# Designing a minibinder against a SlyX homolog

The target is a SlyX homolog from Gammaproteobacteria: MSDQRCTELEIKLAYQEDIVKALNDVVCRQQESIDRLEQTCRYLMQRLQEVSQSPLEEASVQERPPHY

The starting design is a 94-residue minibinder: SAMEEFLKKLRAQVEAALRIPEEELKGILKRFQDILAAIIEDMAALREIKEKSKGLADEAEEHLKGGQEIKNFIEQVIEILEDVIKEIEEAKNN

Computed backbone of the complex, before any changes:
């Protein structure tokens, strides 16, 4: 068994470890993107809900004549 | 799914979206665009990883086949030697 074969296996192991690290890094970034997506979607839905309800809230407060 | 439900609600509320200040809506659009760009980059990286992993899997498969042949050979040698030892022990008992 030659030192060349052991060296080749060590190189392949390092390559595999690099691939696993790259995969882990991408999966972590994807989770961060998913979290940001969820937050952005939630914010948009909240704003749509708020603007849909805004005339009722303003009309209730501004147009009722406690002044009269 | 949650995504399909979200799109359905968003399409149903387009007129409400017109009431969001334009600069705020552009800001929200920018956030989706940035997330999309990040996802596209991640997909390209995942495709490259998939291709690299396939090459290693194919090489490992070749070595597994060789290992299986060697395993089968050694098992047969072991069986023969065990049978010989058993015969030696039986001869000692006779």
């Amino acid at each position: 068994m030659s030192d060349q074969r052991c060296t080749e296996l060590e190189i392949k192991l390092a390559y595999q470890e690099d691939i696993v690290k790259a995969l882990n890094d991408v999966v972590c970034r994807q989770q961060e993107s998913i979290d940001r997506l969820e937050q952005t979607c939630r914010y948009l839905m909240q704003r749509l809900q708020e603007v849909s309800q805004s005339p009722l809230e303003e009309a209730s407060v501004q147009e009722r004549p406690p002044h009269y | 799914s949650a995504m399909e439900e979200f799109l359905k609600k968003l399409r149903a509320q387009v007129e409400a979206a017109l009431r969001i200040p334009e600069e705020e809506l552009k800001g929200i659009l920018k956030r989706f665009q940035d997330i999309l760009a990040a996802i596209i980059e991640d997909m390209a990286a995942l495709r490259e990883i998939k291709e690299k992993s396939k090459g290693l899997a194919d090489e490992a498969e070749e070595h597994l086949k060789g290992g299986q042949e060697i395993k089968n050979f050694i098992e047969q040698v072991i069986e023969i030697l065990e049978d010989v030892i058993k015969e030696i022990e039986e001869a000692k008992n006779n």

The site is a largely helical stretch of the target, from about Tyr15 to Ala59. It mixes nonpolar residues, such as Leu23, Val26, Leu37, Leu44 and Leu48, with the positively charged Arg29 and Arg47. All structures and outcomes here are computed, not measured in an assay.

Each mutant is made from the running best, initially the starting design, and compared with it. Mutations always refer to the binder.

## D42H

Is the D42H mutant predicted to bind less or more avidly than the running best?

Result: Far less avidly. In the binder's second helix, Asp42 rests on target Val26 and forms a salt bridge with Arg29. With histidine, the model cannot place the binder reliably. The bulkier ring may fit poorly, but there are no new contacts to confirm this.

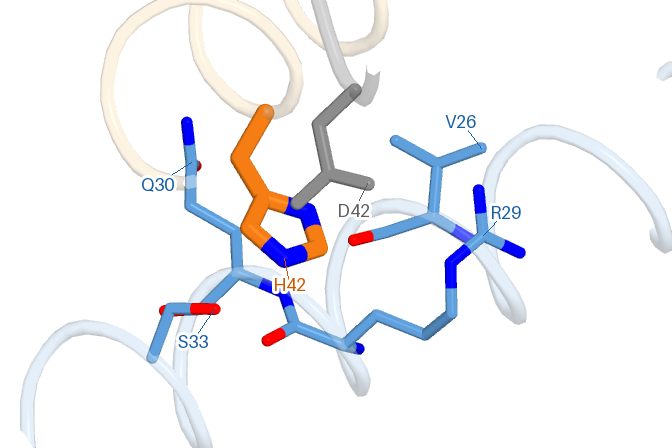
D42H with target Val26, Arg29, Gln30 and Ser33, showing the old side chain in gray, the new in orange and the target's residues in blue. Only one of the repeated predictions is pictured each time, with dashes for its possible hydrogen bonds; only those that persist from model to model count as bonds in the text.

## I35T and D42T

Do I35T and D42T improve or worsen predicted binding?

Result: They worsen it greatly. Binder Ile35 lies against target Arg36 and Leu37, while Asp42 pairs with Arg29. With two threonines, no dependable complex emerges. Ile35 gives up nonpolar surface and Asp42 its charge, and this mutant cannot separate the two effects.

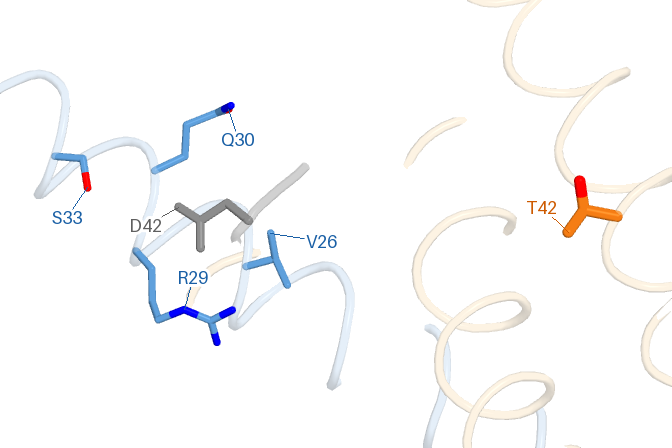
D42T with target Val26, Arg29, Gln30 and Ser33.

## D42L

Is D42L likely to strengthen binding?

Result: No, it probably weakens it. The binder adopts a different pose, with Leu42 on target Leu37, Glu38 and Cys41, away from Val26 and Arg29. A large, purely nonpolar side chain seems ill suited to the original spot.

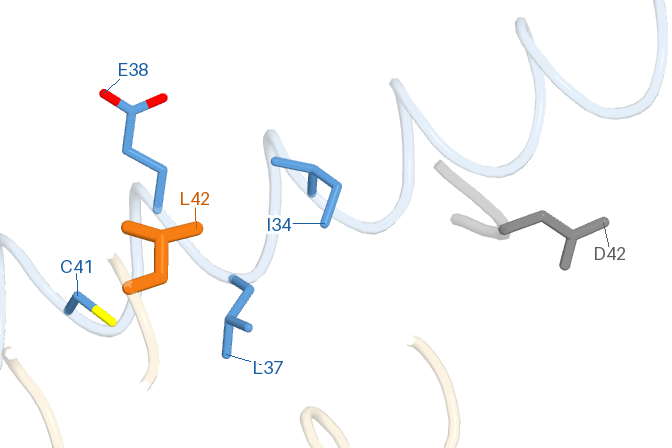
D42L with target Ile34, Leu37, Glu38 and Cys41.

## P21V and F32L

Should the P21V, F32L mutant bind less or more avidly?

Result: Far less avidly, by prediction. Binder Pro21, in a loop, only grazes target Arg47, whereas Phe32 in the second helix spans Leu37, Thr40, Cys41 and Leu44. The mutant has no trustworthy placement. Leucine may be too small for that patch, though losing the proline could also unsettle the loop.

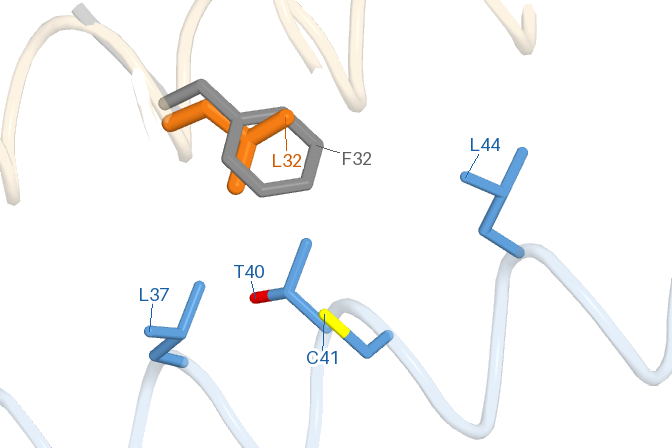
F32L with target Leu37, Thr40, Cys41 and Leu44.

## E4D and D42T

Do E4D and D42T improve or worsen modelled binding?

Result: They improve it greatly, and this mutant becomes the running best. Position 4, in the first helix, makes no lasting target contact with either side chain. Thr42 trades the aspartate's contacts for packing against target Arg29 and Gln30, and binder Glu41 takes over the Arg29 salt bridge. Binder Ile35 and Ile39 gain contact with target Ser33, while contacts from Leu10 to target Met45, Lys52 to Ile19 and Leu56 to Tyr15 disappear.

A small polar residue plausibly suits position 42, though E4D may contribute. Since D42T is tolerated here, suspicion for the earlier double-threonine result falls on I35T.

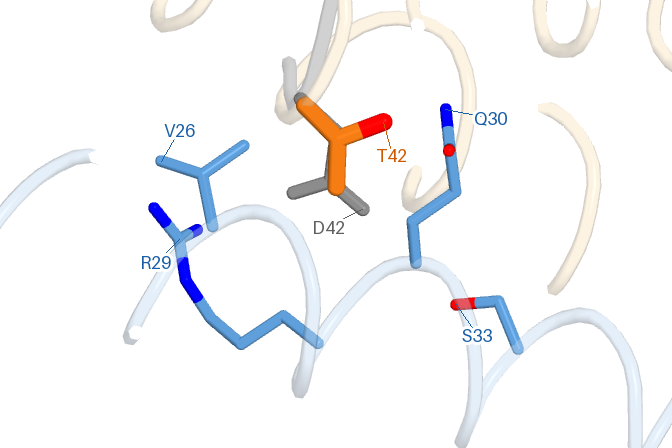
D42T with target Val26, Arg29, Gln30 and Ser33.

## I49G and I70P

Are I49G and I70P likely to strengthen binding?

Result: No, they probably weaken it severely. Binder Ile49, in the second helix, covers target Ala22 and Leu23, and Ile70, in the third, meets Ile34. The model finds no convincing arrangement for the mutant. Glycine and proline both tend to disrupt helices, so the fold itself may suffer.

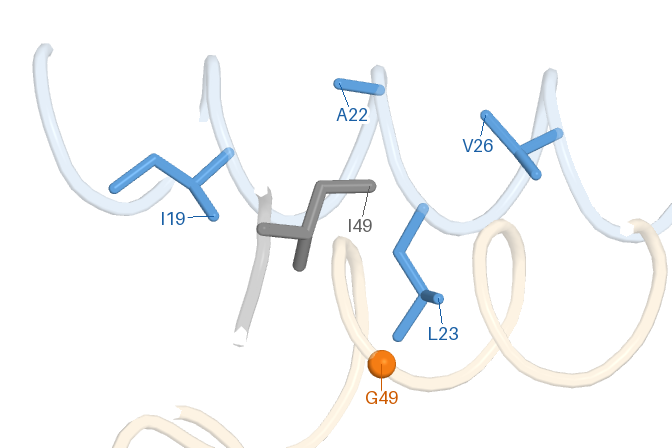
I49G with target Ile19, Ala22, Leu23 and Val26.

## I39E

Is the I39E mutant expected to bind less or more avidly?

Result: Far less avidly. Binder Ile39, in the second helix, sits against target Ser33. Glutamate instead hydrogen-bonds to Gln30, but the Glu41 salt bridge to target Arg29 is lost, as are contacts from Ile20 to target Val51 and Ile35 to Ser33. One hydrogen bond apparently cannot pay for putting a charge here.

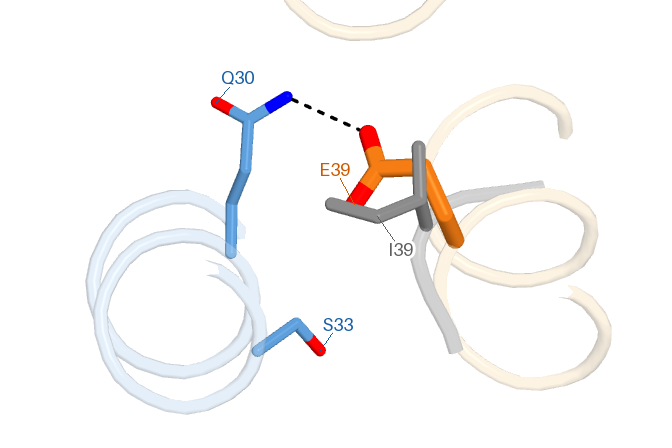
I39E with target Gln30 and Ser33.

## E59I

Does E59I improve or worsen predicted binding?

Result: It improves it, and the mutant is the new running best, carrying E4D, D42T and E59I. Position 59, in the third helix, touches target Leu23 both before and after. Isoleucine is presumably a better partner for leucine than a charged glutamate is. Binder His63 also gains a hydrogen bond to target Gln30.

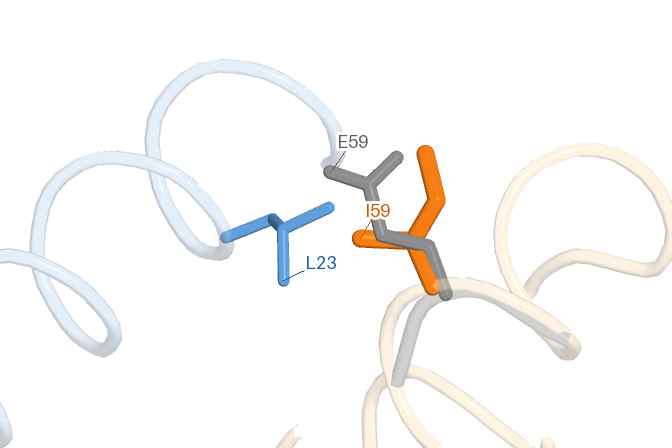
E59I with target Leu23.

## I49V and I70T

Are I49V and I70T likely to strengthen binding?

Result: No, they are probably neutral, and the running best stands. Binder Val49 keeps target Leu23 but loses Ala22, and Thr70 leaves Ile34 and just brushes Leu37. Contacts return from binder Leu10 to target Met45, Thr42 to Val26 and Lys52 to Ile19, perhaps compensating. Both positions seem to tolerate modest shrinking.

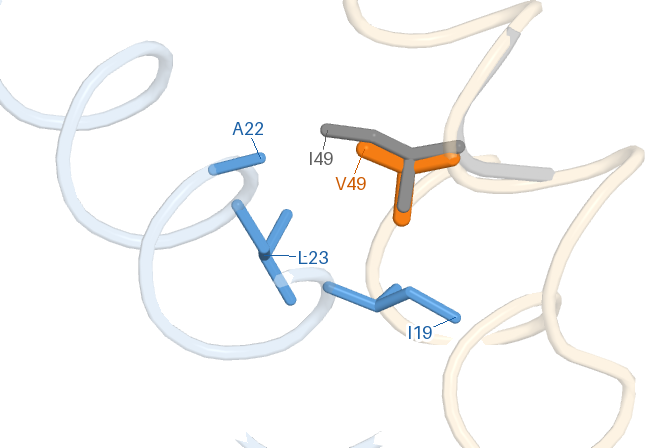
I49V with target Ile19, Ala22 and Leu23.

## Q13D and I39V

Should the Q13D, I39V mutant bind less or more avidly?

Result: About equally avidly in the model, so it is not kept. Position 13, in the first helix, stays against target Leu48. Binder Val39 hardly reaches target Ser33, and Thr42 loses Gln30. Position 39 appears to accept a smaller nonpolar residue much more readily than a charged one.

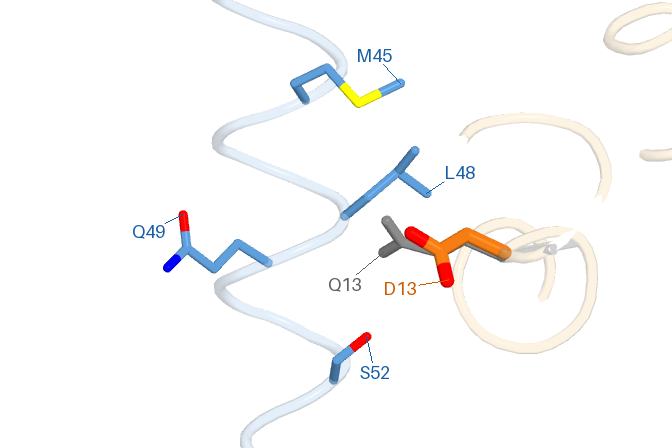
Q13D with target Met45, Leu48, Gln49 and Ser52.

## R19I and I59Y

Do R19I and I59Y improve or worsen computed binding?

Result: They worsen it sharply. Binder Arg19, in the first helix, hydrogen-bonds to the backbone of target Val51 and Pro55 and leans on Val51 and Leu56, while Ile59 meets Leu23. The mutant cannot be positioned with confidence. Isoleucine's side chain cannot make those hydrogen bonds, and tyrosine may crowd Leu23, so either could be responsible.

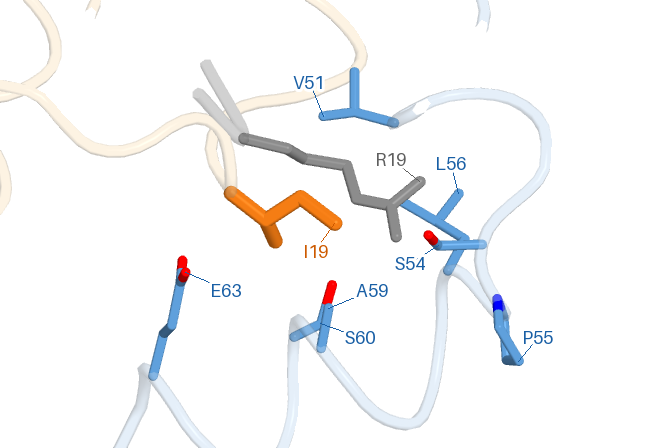
R19I with target Val51, Ser54, Pro55 and Leu56.

## E24D and R31K

Are E24D and R31K likely to strengthen binding?

Result: No, they are probably neutral and are left behind. Both lie in the binder's second helix. Asp24 keeps the salt bridge to target Arg47 but loses the glutamate's packing there and its hydrogen bond to Tyr43. Lys31 rests on target Thr40 as the arginine does. Binder Leu81 gains target Leu44, and Lys9 loses Met45. Preserving the charges seems sufficient.

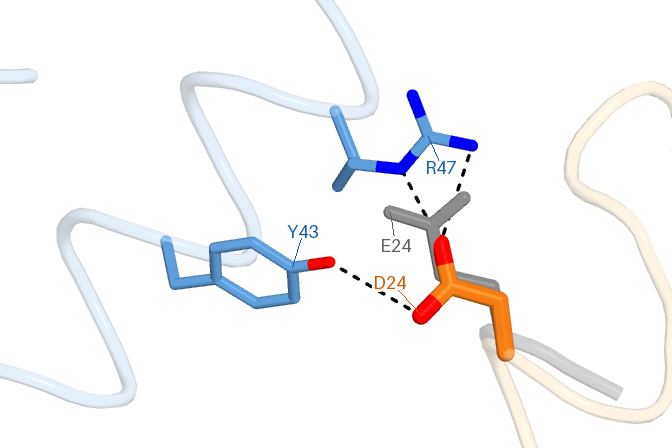
E24D with target Tyr43 and Arg47.

## Q13L and A16V

Is the Q13L, A16V mutant predicted to bind less or more avidly?

Result: About equally avidly, leaving the running best unchanged. In the binder's first helix, Leu13 keeps the contact with target Leu48, and Val16 presses on Leu48, Val51 and Ser52, which alanine only skims. Binder Ile20 loses target Val51, however, so the added packing may simply replace existing packing.

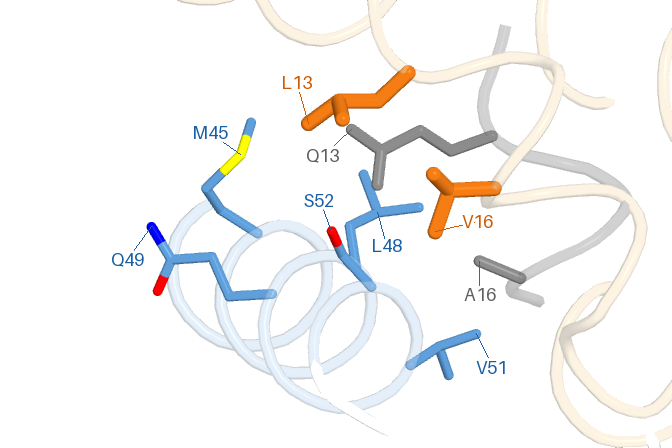
Q13L and A16V with target Met45, Leu48, Gln49, Val51 and Ser52.

## E24A

Does E24A improve or worsen predicted binding?

Result: It worsens it greatly. Binder Glu24 engages target Tyr43 and Arg47, whereas alanine holds no stable contact and the binder takes a different pose. Because aspartate is tolerated without the Tyr43 hydrogen bond, the salt bridge to Arg47 is probably the important part.

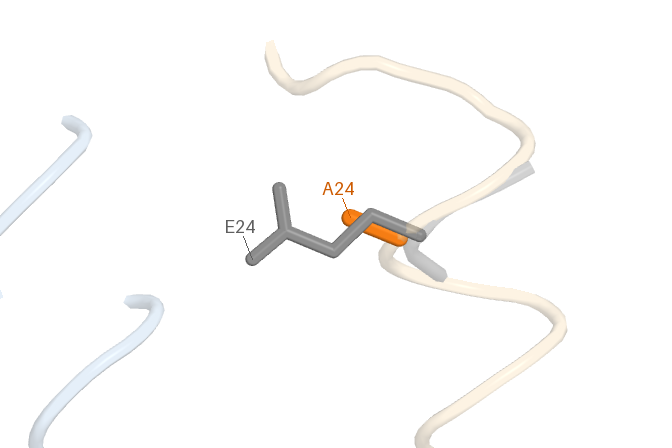
A close-up of E24A.

## R19L and L81S

Are R19L and L81S likely to strengthen binding?

Result: No, they probably weaken it a great deal, and no reliable complex is found. Leucine cannot reproduce binder Arg19's hydrogen bonds to the backbone of target Val51 and Pro55. Binder Leu81, in the third helix, scarcely meets target Leu44 but may support the fold. Both mutants lacking Arg19 fare badly, although neither isolates it.

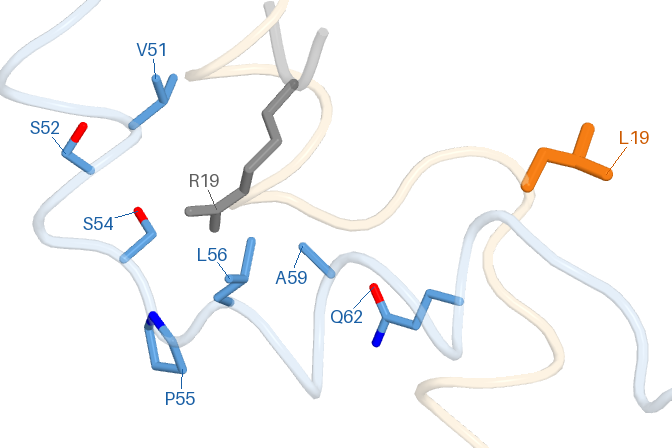
R19L with target Val51, Ser52, Pro55 and Leu56.

## F32V and S53A

Should the F32V, S53A mutant bind less or more avidly?

Result: Far less avidly, according to the model, which settles on no credible placement. Binder Phe32 covers target Leu37, Thr40, Cys41 and Leu44, and Ser53, in a loop, touches Ile19. Shrinking Phe32 again accompanies a large loss, suggesting the ring matters, though S53A may share the blame.

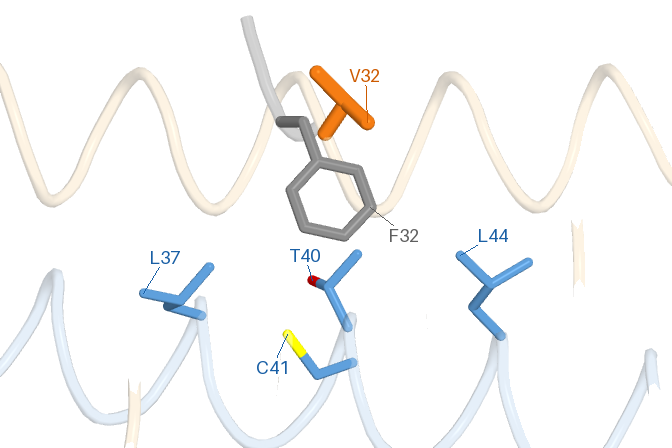
F32V with target Leu37, Thr40, Cys41 and Leu44.

## The final design

The best design overall carries E4D, D42T and E59I: SAMDEFLKKLRAQVEAALRIPEEELKGILKRFQDILAAIIETMAALREIKEKSKGLADIAEEHLKGGQEIKNFIEQVIEILEDVIKEIEEAKNN

It is predicted to bind far better than the starting design, with a confidently modelled interface.

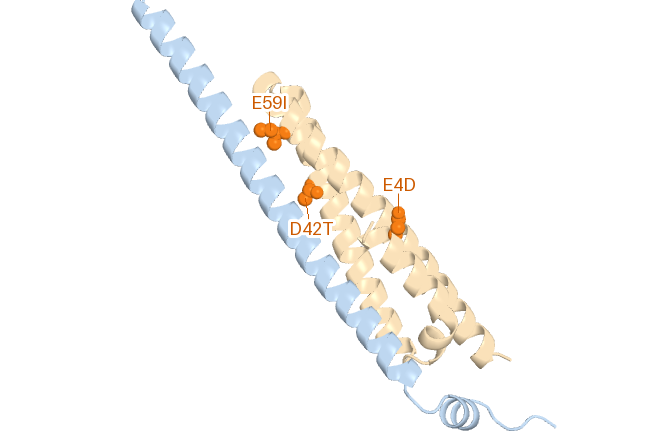
The whole final complex, with the target in pale blue, the binder in pale orange and the side chains that differ from the start as orange spheres.

## What this target wants

The predictions favor nonpolar packing along the target helix, with binder Phe32 over target Leu37 to Leu44, Ile35 beside Leu37, and Ile49 and Ile59 on Leu23. They also favor an acidic residue at binder position 24 for target Arg47, a small polar threonine at 42 with Glu41 pairing with target Arg29, and Arg19 reaching the target backbone. Single mutations support the choices at 24 and 59, while the case for Arg19, Phe32 and Ile35 rests on double mutants.

Binder position 13 looks permissive, and valine appears acceptable at 39 and 49. The predictions argue against glutamate at 39, histidine or leucine at 42 and alanine at 24. More tentatively, they discourage shrinking Phe32, making position 19 nonpolar, and putting glycine or proline in the contacting helices.